Side-chain replacements in a nanobody against a HicA family toxin

The target is a HicA family toxin from a type II toxin-antitoxin system: MSTSEFIEEVKKLGYKVRWSHKNVSKRKTKIQLFPSGKKQPIAWVFTNEMNSMRSLGVDNDLFELLVTYSLTPINQRGVT

The starting binder is a nanobody (VHH): QVQLQESGGGLVQAGGSLRLTCALSERDFSINILGWFRQPPGKEREFVASLSLRRGSTHYTDSVKGRFTISRDNAENTLYLQMNSLKTEDTAVYYCAAIVRERGEIEGPYFYWGQGTQVTVSS

The predicted pose of the binder on its target:
């Protein structure tokens, strides 16, 4: 599952996404997921790390997307 | 606590096939993803394939696409990995894993691991 596919699938579930990329340091690039109309994220993933995700009581459909993306080899997630 | 038991490993010639089986000790409705991982000699454990139980989708690492197939039976307590066109590079200990959805805050996917089964592909 590429990063663009992941973002598309979570948007289909009704979540908003915010992400950042820091090129200056070896900091993790993060994608945060927000329920519609909420200012607090319910989940996030790191695009440059394996098995790296966090969630706050997400449903099964979102959980499966988070895990599937986090298991995807980094070189298979695509660029940008 | 779910327990996983792999079987079906062995010695096979390059170009051959093997089918790995993973028996789960119980039905656990909190399991969302089943997967296969492998550890080649002198390397770290790496992702091979996954099956999303609710969405029904499968995902593979690039090196096994078109050769390996992950599936489960209708009883949903058994996971399979059909490995075709085996290469010497496929030599590894193969592990099945279950990933469960737990309530509350979760950091990282939580794995239940099997003990592993050796697959050796000779030229």
């Amino acid at each position: 599952m590429s990063t663009s596919e992941f973002i598309e699938e979570v948007k289909k579930l009704g979540y908003k996404v915010r992400w950042s990329h820091k090129n200056v340091s070896k900091r993790k690039t993060k994608i945060q997921l927000f329920p519609s109309g909420k200012k607090q994220p319910i989940a996030w993933v790191f695009t440059n790390e394996m098995n790296s995700m966090r969630s706050l009581g997400v449903d099964n459909d979102l959980f499966e997307l988070l895990v599937t993306y986090s298991l995807t080899p980094i070189n298979q997630r695509g660029v940008t | 606590q779910v327990q996983l038991q792999e079987s079906g490993g062995g010695l096979v010639q390059a170009g051959g096939s093997l089918r790995l089986t993973c028996a789960l000790s119980e039905r656990d409705f909190s399991i969302n993803i089943l997967g296969w991982f492998r550890q080649p000699p002198g390397k770290e454990r790496e992702f091979v394939a996954s099956l999303s139980l609710r969405r029904g989708s499968t995902h593979y690492t690039d090196s096994v696409k078109g050769r390996f197939t992950i599936s489960r039976d209708n009883a949903e307590n058994t996971l399979y990995l059909q490995m075709n066109s085996l290469k010497t590079e496929d030599t590894a200990v193969y592990y099945c894993a279950a990933i469960v959805r737990e309530r509350g805050e979760i950091e990282g996917p939580y794995f239940y691991w099997g003990q592993g089964t050796q697959v050796t592909v000779s030229s």

The site combines a helical face of the target, carrying acidic D61 and E64 beside hydrophobic F63, V67 and L71, with a strand running from M53 to L56. The binder's CDR1 and CDR2 meet the helix, CDR3 pairs with the strand and reaches across to the helix, and framework residues F37 and F47 rest on target L71. Numbering is sequential along each chain, with no antibody scheme applied.

All structures and effects here come from comparing computed models, not from measurement. Each step replaces binder residues in the reference, meaning the best design so far, which is initially the starting nanobody.

The first step is H59K, in CDR2, where histidine lies against target M1 and T68. The variant is a poorer predicted binder. Lysine reaches the same residues, but binder N32 and R54 lose hydrogen bonds to the helix. A flexible, charged chain may seat this region less well than a compact ring.

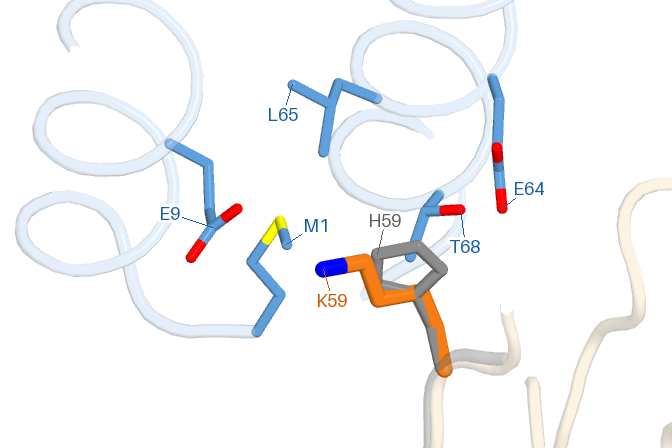
H59K near target M1, E9, E64, L65 and T68, with the old binder laid onto the new pose, the old side chain in gray, the new one in orange and target residues in blue. Throughout, dashed lines are the polar contacts of just the one model drawn; the discussion ignores those that don't recur across predictions.

I99W changes a CDR3 isoleucine that sits on target F63 and V67. It is predicted to diminish binding sharply. The model finds no reliable placement for the complex, so new contacts cannot be read. Tryptophan is probably too bulky for the space over this hydrophobic patch.

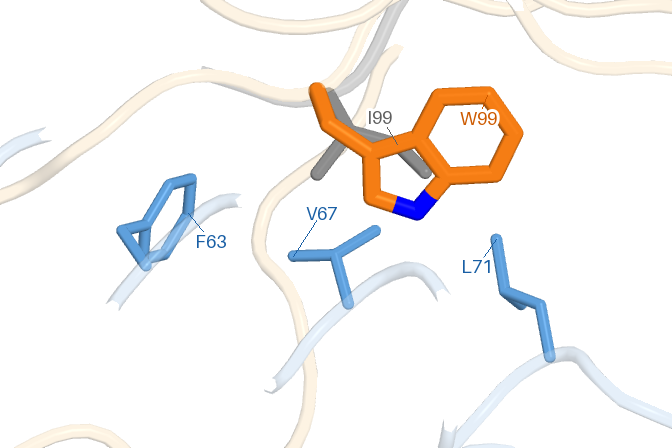
I99W with target F63, V67 and L71.

I33H/I99T alters the same position along with CDR1 residue I33, which touches target E64 and V67. This pair gives a poorer predicted binder. Histidine keeps those contacts and adds a hydrogen bond to target T68, while threonine only grazes V67. Bringing polar groups around V67 plausibly costs more than the bond returns, though the two effects cannot be separated.

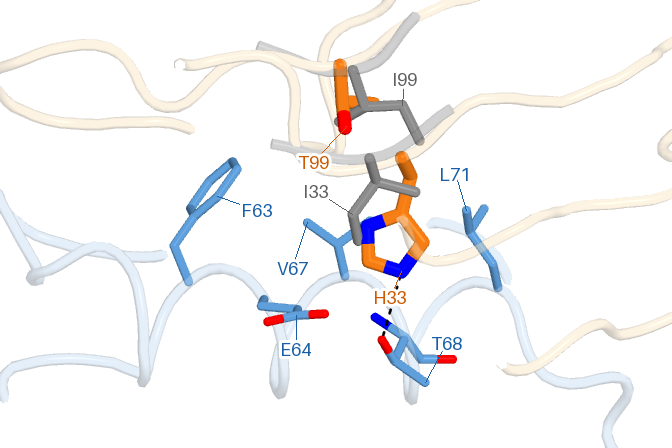
I33H/I99T with target F63, E64, V67, T68 and L71.

F111P replaces a phenylalanine late in CDR3 that covers target L71. Predicted binding is diminished. Proline makes no lasting contact with the target, and the backbones of binder R54 and R55 lose their hydrogen bonds to target E64. Proline may both uncover the leucine and distort the base of the loop.

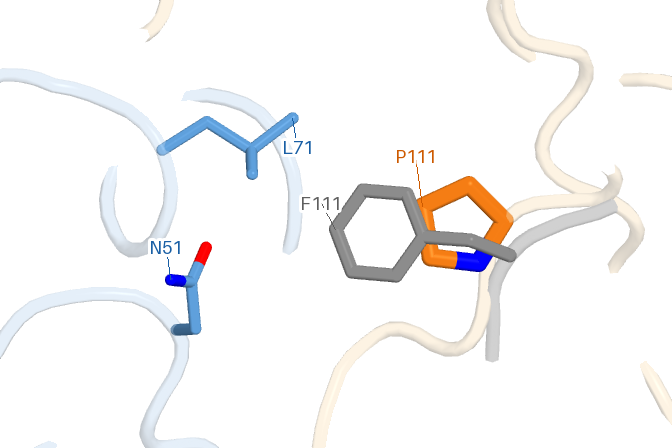
F111P with target N51 and L71.

Next comes N32L/I106V. In CDR1, N32 hydrogen-bonds to target N60 and E64 and touches F63; in CDR3, I106 pairs backbone to backbone with target S55. The result is a better predicted binder and becomes the reference. Leucine lies across N60, F63 and E64, while valine keeps the backbone bond and also reaches F63. Binder S52 and R54 gain polar links to E64, although R55 loses its salt bridge to target E9. Closer packing around F63 may explain the gain, but neither replacement can be credited alone.

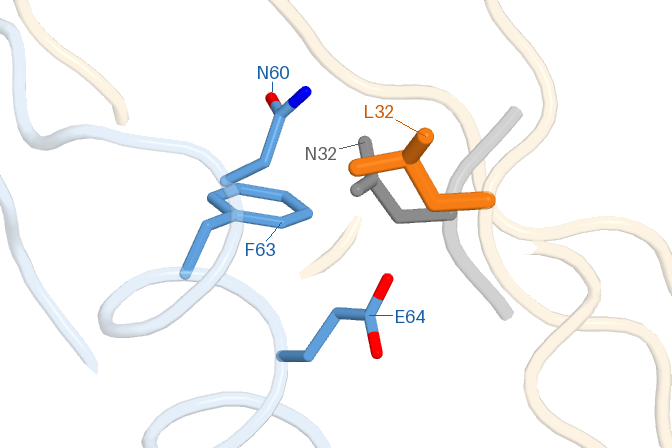
N32L with target N60, F63 and E64.

E107L/F111L involves two CDR3 residues: E107 brushes target M53, and F111 covers target L71. Predicted binding is about the same, so the reference stays. L107 settles against target R54, whereas L111 only just reaches L71. Leucine may preserve enough hydrophobic character at 111, or the new contact at 107 may offset a loss.

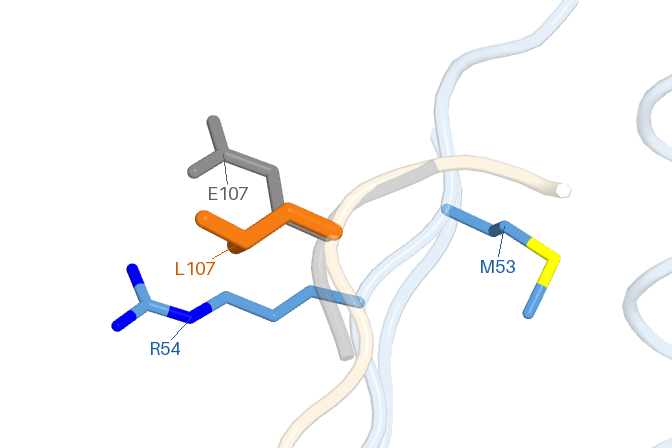
E107L with target M53 and R54.

S52T adds a methyl group to a CDR2 serine that hydrogen-bonds to target E64. This is predicted to boost binding, and it is carried forward. Threonine packs against E64 without that hydrogen bond, and binder R54 loses its salt bridge to the same glutamate. In exchange, the backbones of binder L53, R54 and R55 all bond to E64. The branched side chain likely favors a loop shape that cradles the carboxylate with backbone amides.

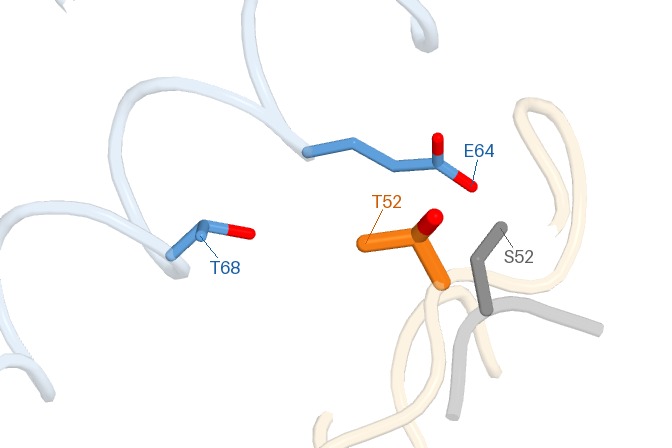
S52T with target E64 and T68.

I99V shortens the CDR3 isoleucine, which in this reference touches target V67. The modelled effect is neutral, and isoleucine is retained. Valine contacts both F63 and V67. Set beside the tryptophan and threonine variants, this suggests that the position suits a modest, branched hydrocarbon.

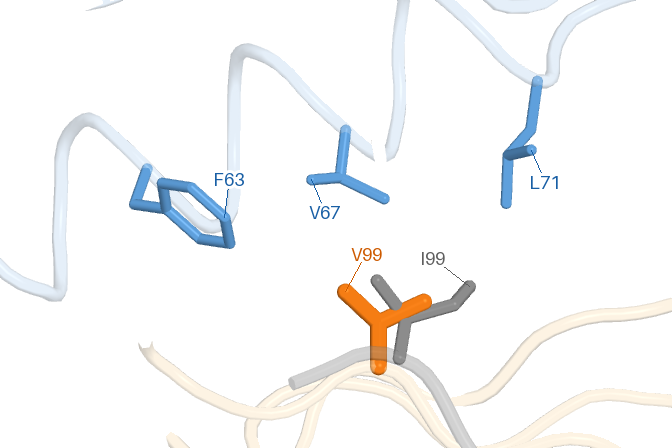
I99V with target F63, V67 and L71.

R55K exchanges a CDR2 arginine that leans on target L65 and bonds to E64 through its backbone. Predicted binding hardly moves, and the reference is kept. Lysine forms a salt bridge with target D61, and binder R54 forms one with E64, while backbone bonds from CDR2 to E64 are lost. Charge pairing seems to make up for them on this acidic surface.

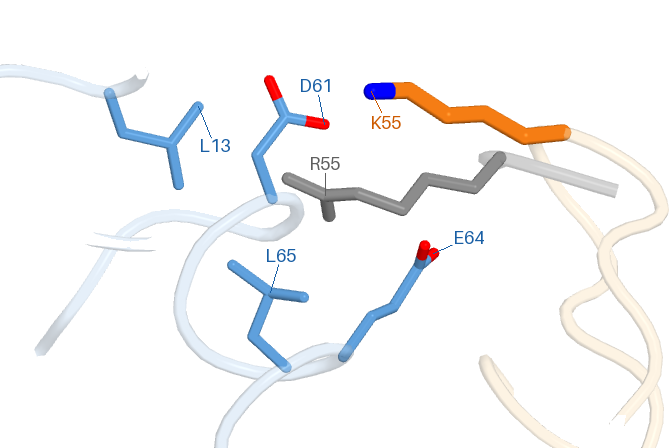
R55K with target L13, D61, E64 and L65.

V106A trims the CDR3 valine whose backbone pairs with target S55. The variant is a comparable predicted binder and is not adopted. Alanine only skims target R54, S55 and L56, and the backbone bond is no longer evident. Side-chain size appears to matter little here, though the contacts do not explain why the lost bond is tolerated.

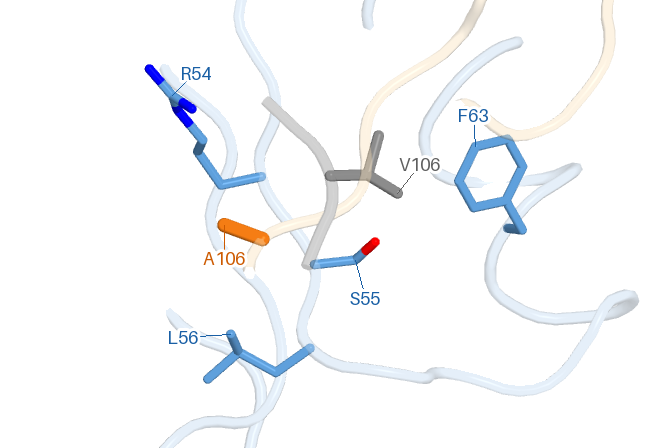
V106A with target R54, S55, L56 and F63.

R55T/E105Q removes a charge from each of two loops. Binder R55 contacts target E64 and L65, while E105 in CDR3 forms a salt bridge with target R54 and touches L56. Together they leave predicted binding essentially unchanged, and the reference stands. Threonine has no stable target contact, glutamine shifts onto target F63, and binder R54 gains a salt bridge to E64. That neighboring arginine, or the glutamine, may be compensating for the loss at 55.

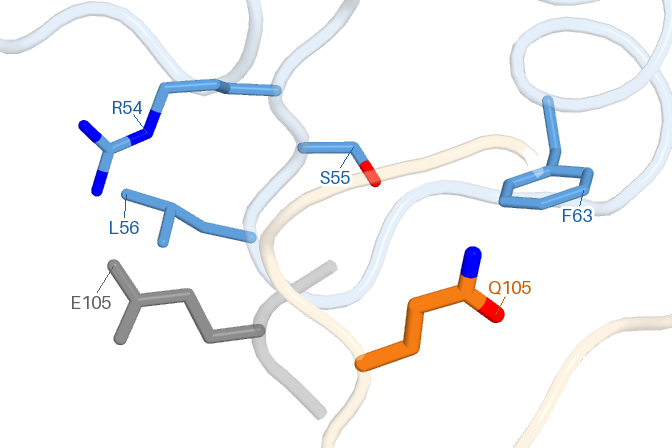
E105Q with target R54, S55, L56 and F63.

R54H acts on the binder's other CDR2 arginine, which touches target N60 and E64, forms a salt bridge with D61 and bonds to E64 through its backbone. The variant is a better predicted binder and takes over as the reference. Histidine fits against N60 and D61, hydrogen-bonds to D61 and keeps the backbone bond. Binder R55 now forms a salt bridge with D61, and binder E107 forms one with target R54. The compact ring may fit the helix more neatly while leaving room for R55 to supply the charge.

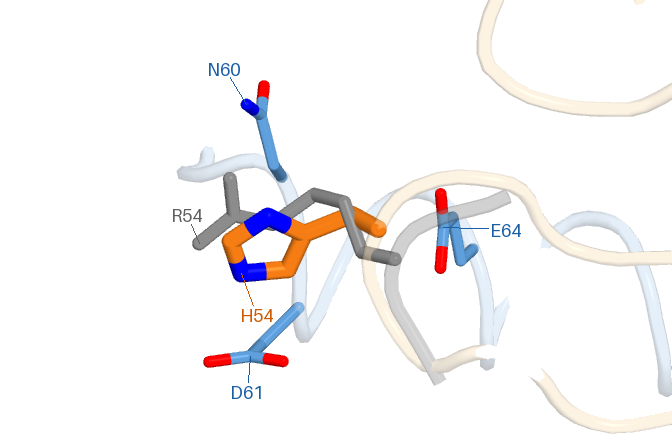
R54H with target N60, D61 and E64.

R101Q/F111R changes two CDR3 residues. R101 hydrogen-bonds to the backbone of target V58 and lies on D59 and F63, while F111 covers target L71. The combination is predicted to diminish binding. Glutamine preserves the V58 bond and the F63 contact, but R111 finds no consistent partner, and binder I99 also loses touch with L71. The contacts point toward position 111 as the likelier cause.

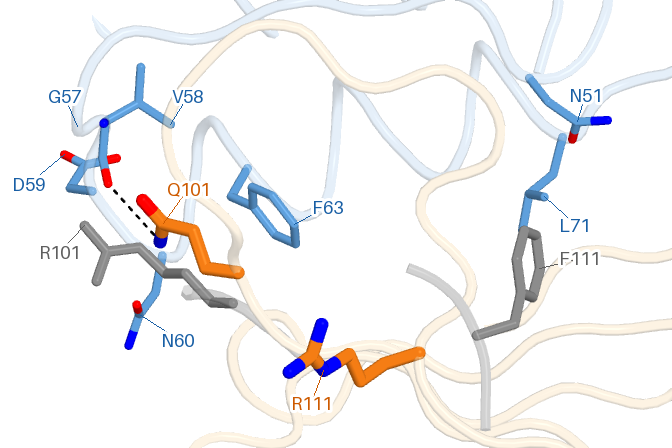
R101Q/F111R with target N51, G57, V58, D59, N60, F63 and L71.

R101Q is then made alone, replacing the same arginine at target V58, D59 and F63. Predicted binding stays level, and arginine remains in the reference. Glutamine again holds V58 and F63, so a long hydrogen-bond donor seems sufficient without the charge. This also implicates F111R in the previous step's loss.

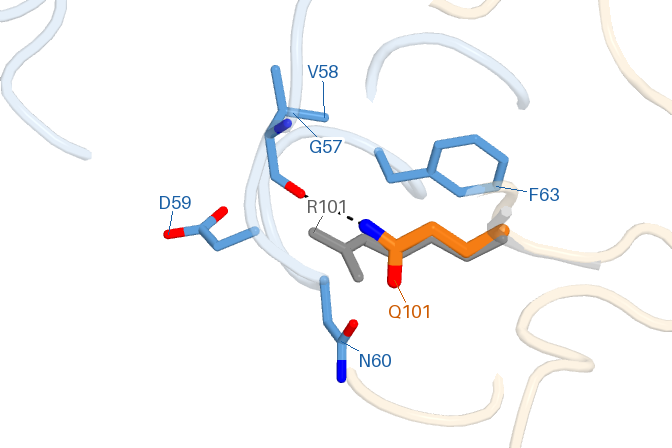
R101Q with target G57, V58, D59, N60 and F63.

P109I replaces a CDR3 proline nestled against target N51, M53 and V67. No real change in binding is predicted, and proline stays. Isoleucine keeps N51 and M53 and trades V67 for L71, which binder I99 no longer touches. Nonpolar bulk appears to matter more here than the proline ring itself.

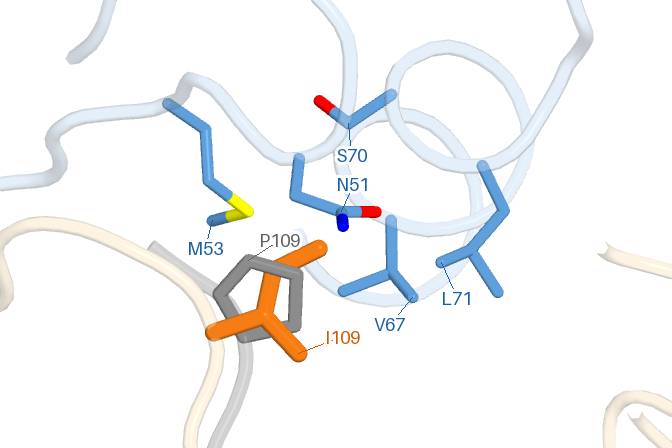
P109I with target N51, M53, V67, S70 and L71.

D28S/F111R pairs a replacement at D28, a CDR1 residue with no regular target contact, with one at the phenylalanine over target L71. The outcome is a poorer predicted binder. Serine also stays clear of the target. Arginine hydrogen-bonds to target N51, but both it and binder I99 are off L71. D28S is not tested alone, yet the repeated loss with F111R suggests that a polar bond cannot substitute for hydrophobic cover.

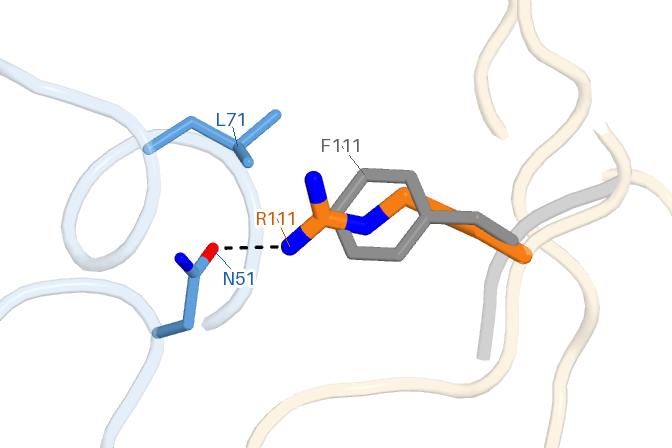
F111R with target N51 and L71.

L32H changes the CDR1 leucine spanning target N60, F63 and E64. The two designs are similar predicted binders, so leucine is kept. Histidine maintains those contacts and adds hydrogen bonds to N60 and E64, while binder L53 loses its backbone bond to E64. Covering this spot may count for more than bonding to it, since a buried polar group must first shed its water.

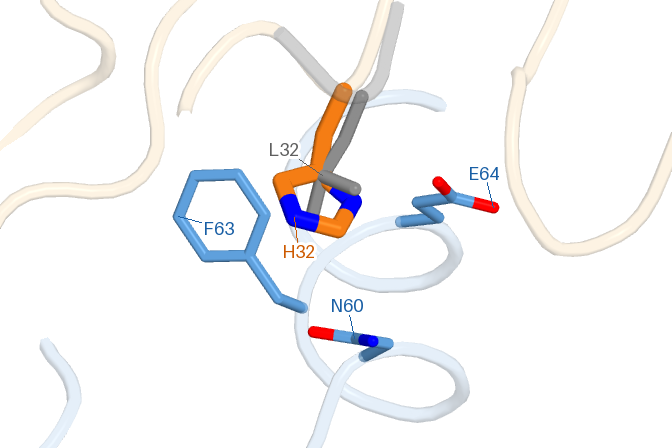
L32H with target N60, F63 and E64.

R55T is made alone, in a reference where binder R55 forms salt bridges with target E9 and D61, packs along D61, E64 and L65, and bonds to E64 through its backbone. Predicted binding is greatly diminished. Threonine scarcely reaches E64, and binder L32, L53 and H54 lose contacts as well. The same replacement was tolerated alongside E105Q, when position 54 was still arginine. With histidine there, R55 probably carries the charge pairing by itself, although a rescue by E105Q in the earlier step cannot be excluded.

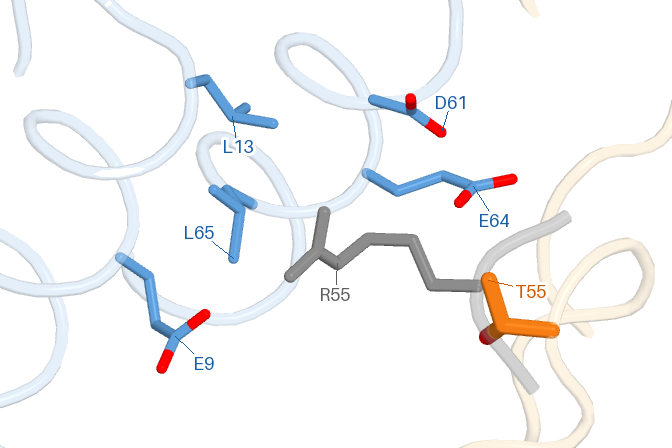
R55T with target E9, L13, D61, E64 and L65.

The best design overall carries N32L/S52T/R54H/I106V. It is a far better predicted binder than the starting nanobody, and its interface is modelled with confidence.

Its sequence is: QVQLQESGGGLVQAGGSLRLTCALSERDFSILILGWFRQPPGKEREFVASLTLHRGSTHYTDSVKGRFTISRDNAENTLYLQMNSLKTEDTAVYYCAAIVRERGEVEGPYFYWGQGTQVTVSS

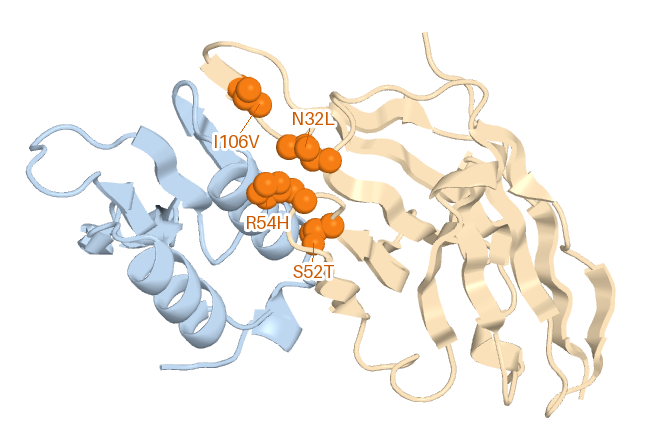
The whole final complex, with the target in pale blue, the binder in pale orange and the side chains that differ from the start as orange spheres.

Against this target, the predictions favor a CDR2 shaped around the acidic part of the helix. Threonine at binder position 52 accompanies backbone bonds from positions 53 to 55 to target E64, histidine at 54 engages D61, and arginine at 55 pairs with E9 and D61. A long, positive side chain at 55 looks especially important once 54 is histidine. At 59, histidine is preferred to lysine.

The predictions also favor hydrophobic cover for target F63, V67 and L71, supplied by binder I33, isoleucine or valine at 99, proline or isoleucine at 109, and F111, with framework F37 and F47 alongside. Position 32 accepts leucine or histidine across target N60, F63 and E64, and position 101 accepts arginine or glutamine as a donor to the backbone of target V58. Binder positions 104 to 108 run along the target strand, bonding largely through the backbone, and tolerate the side-chain changes tried there. The choices to avoid, by these predictions, are tryptophan at 99, polar residues at 33 and 99 together, proline or arginine at 111, and leaving both 54 and 55 without a long, positively charged side chain.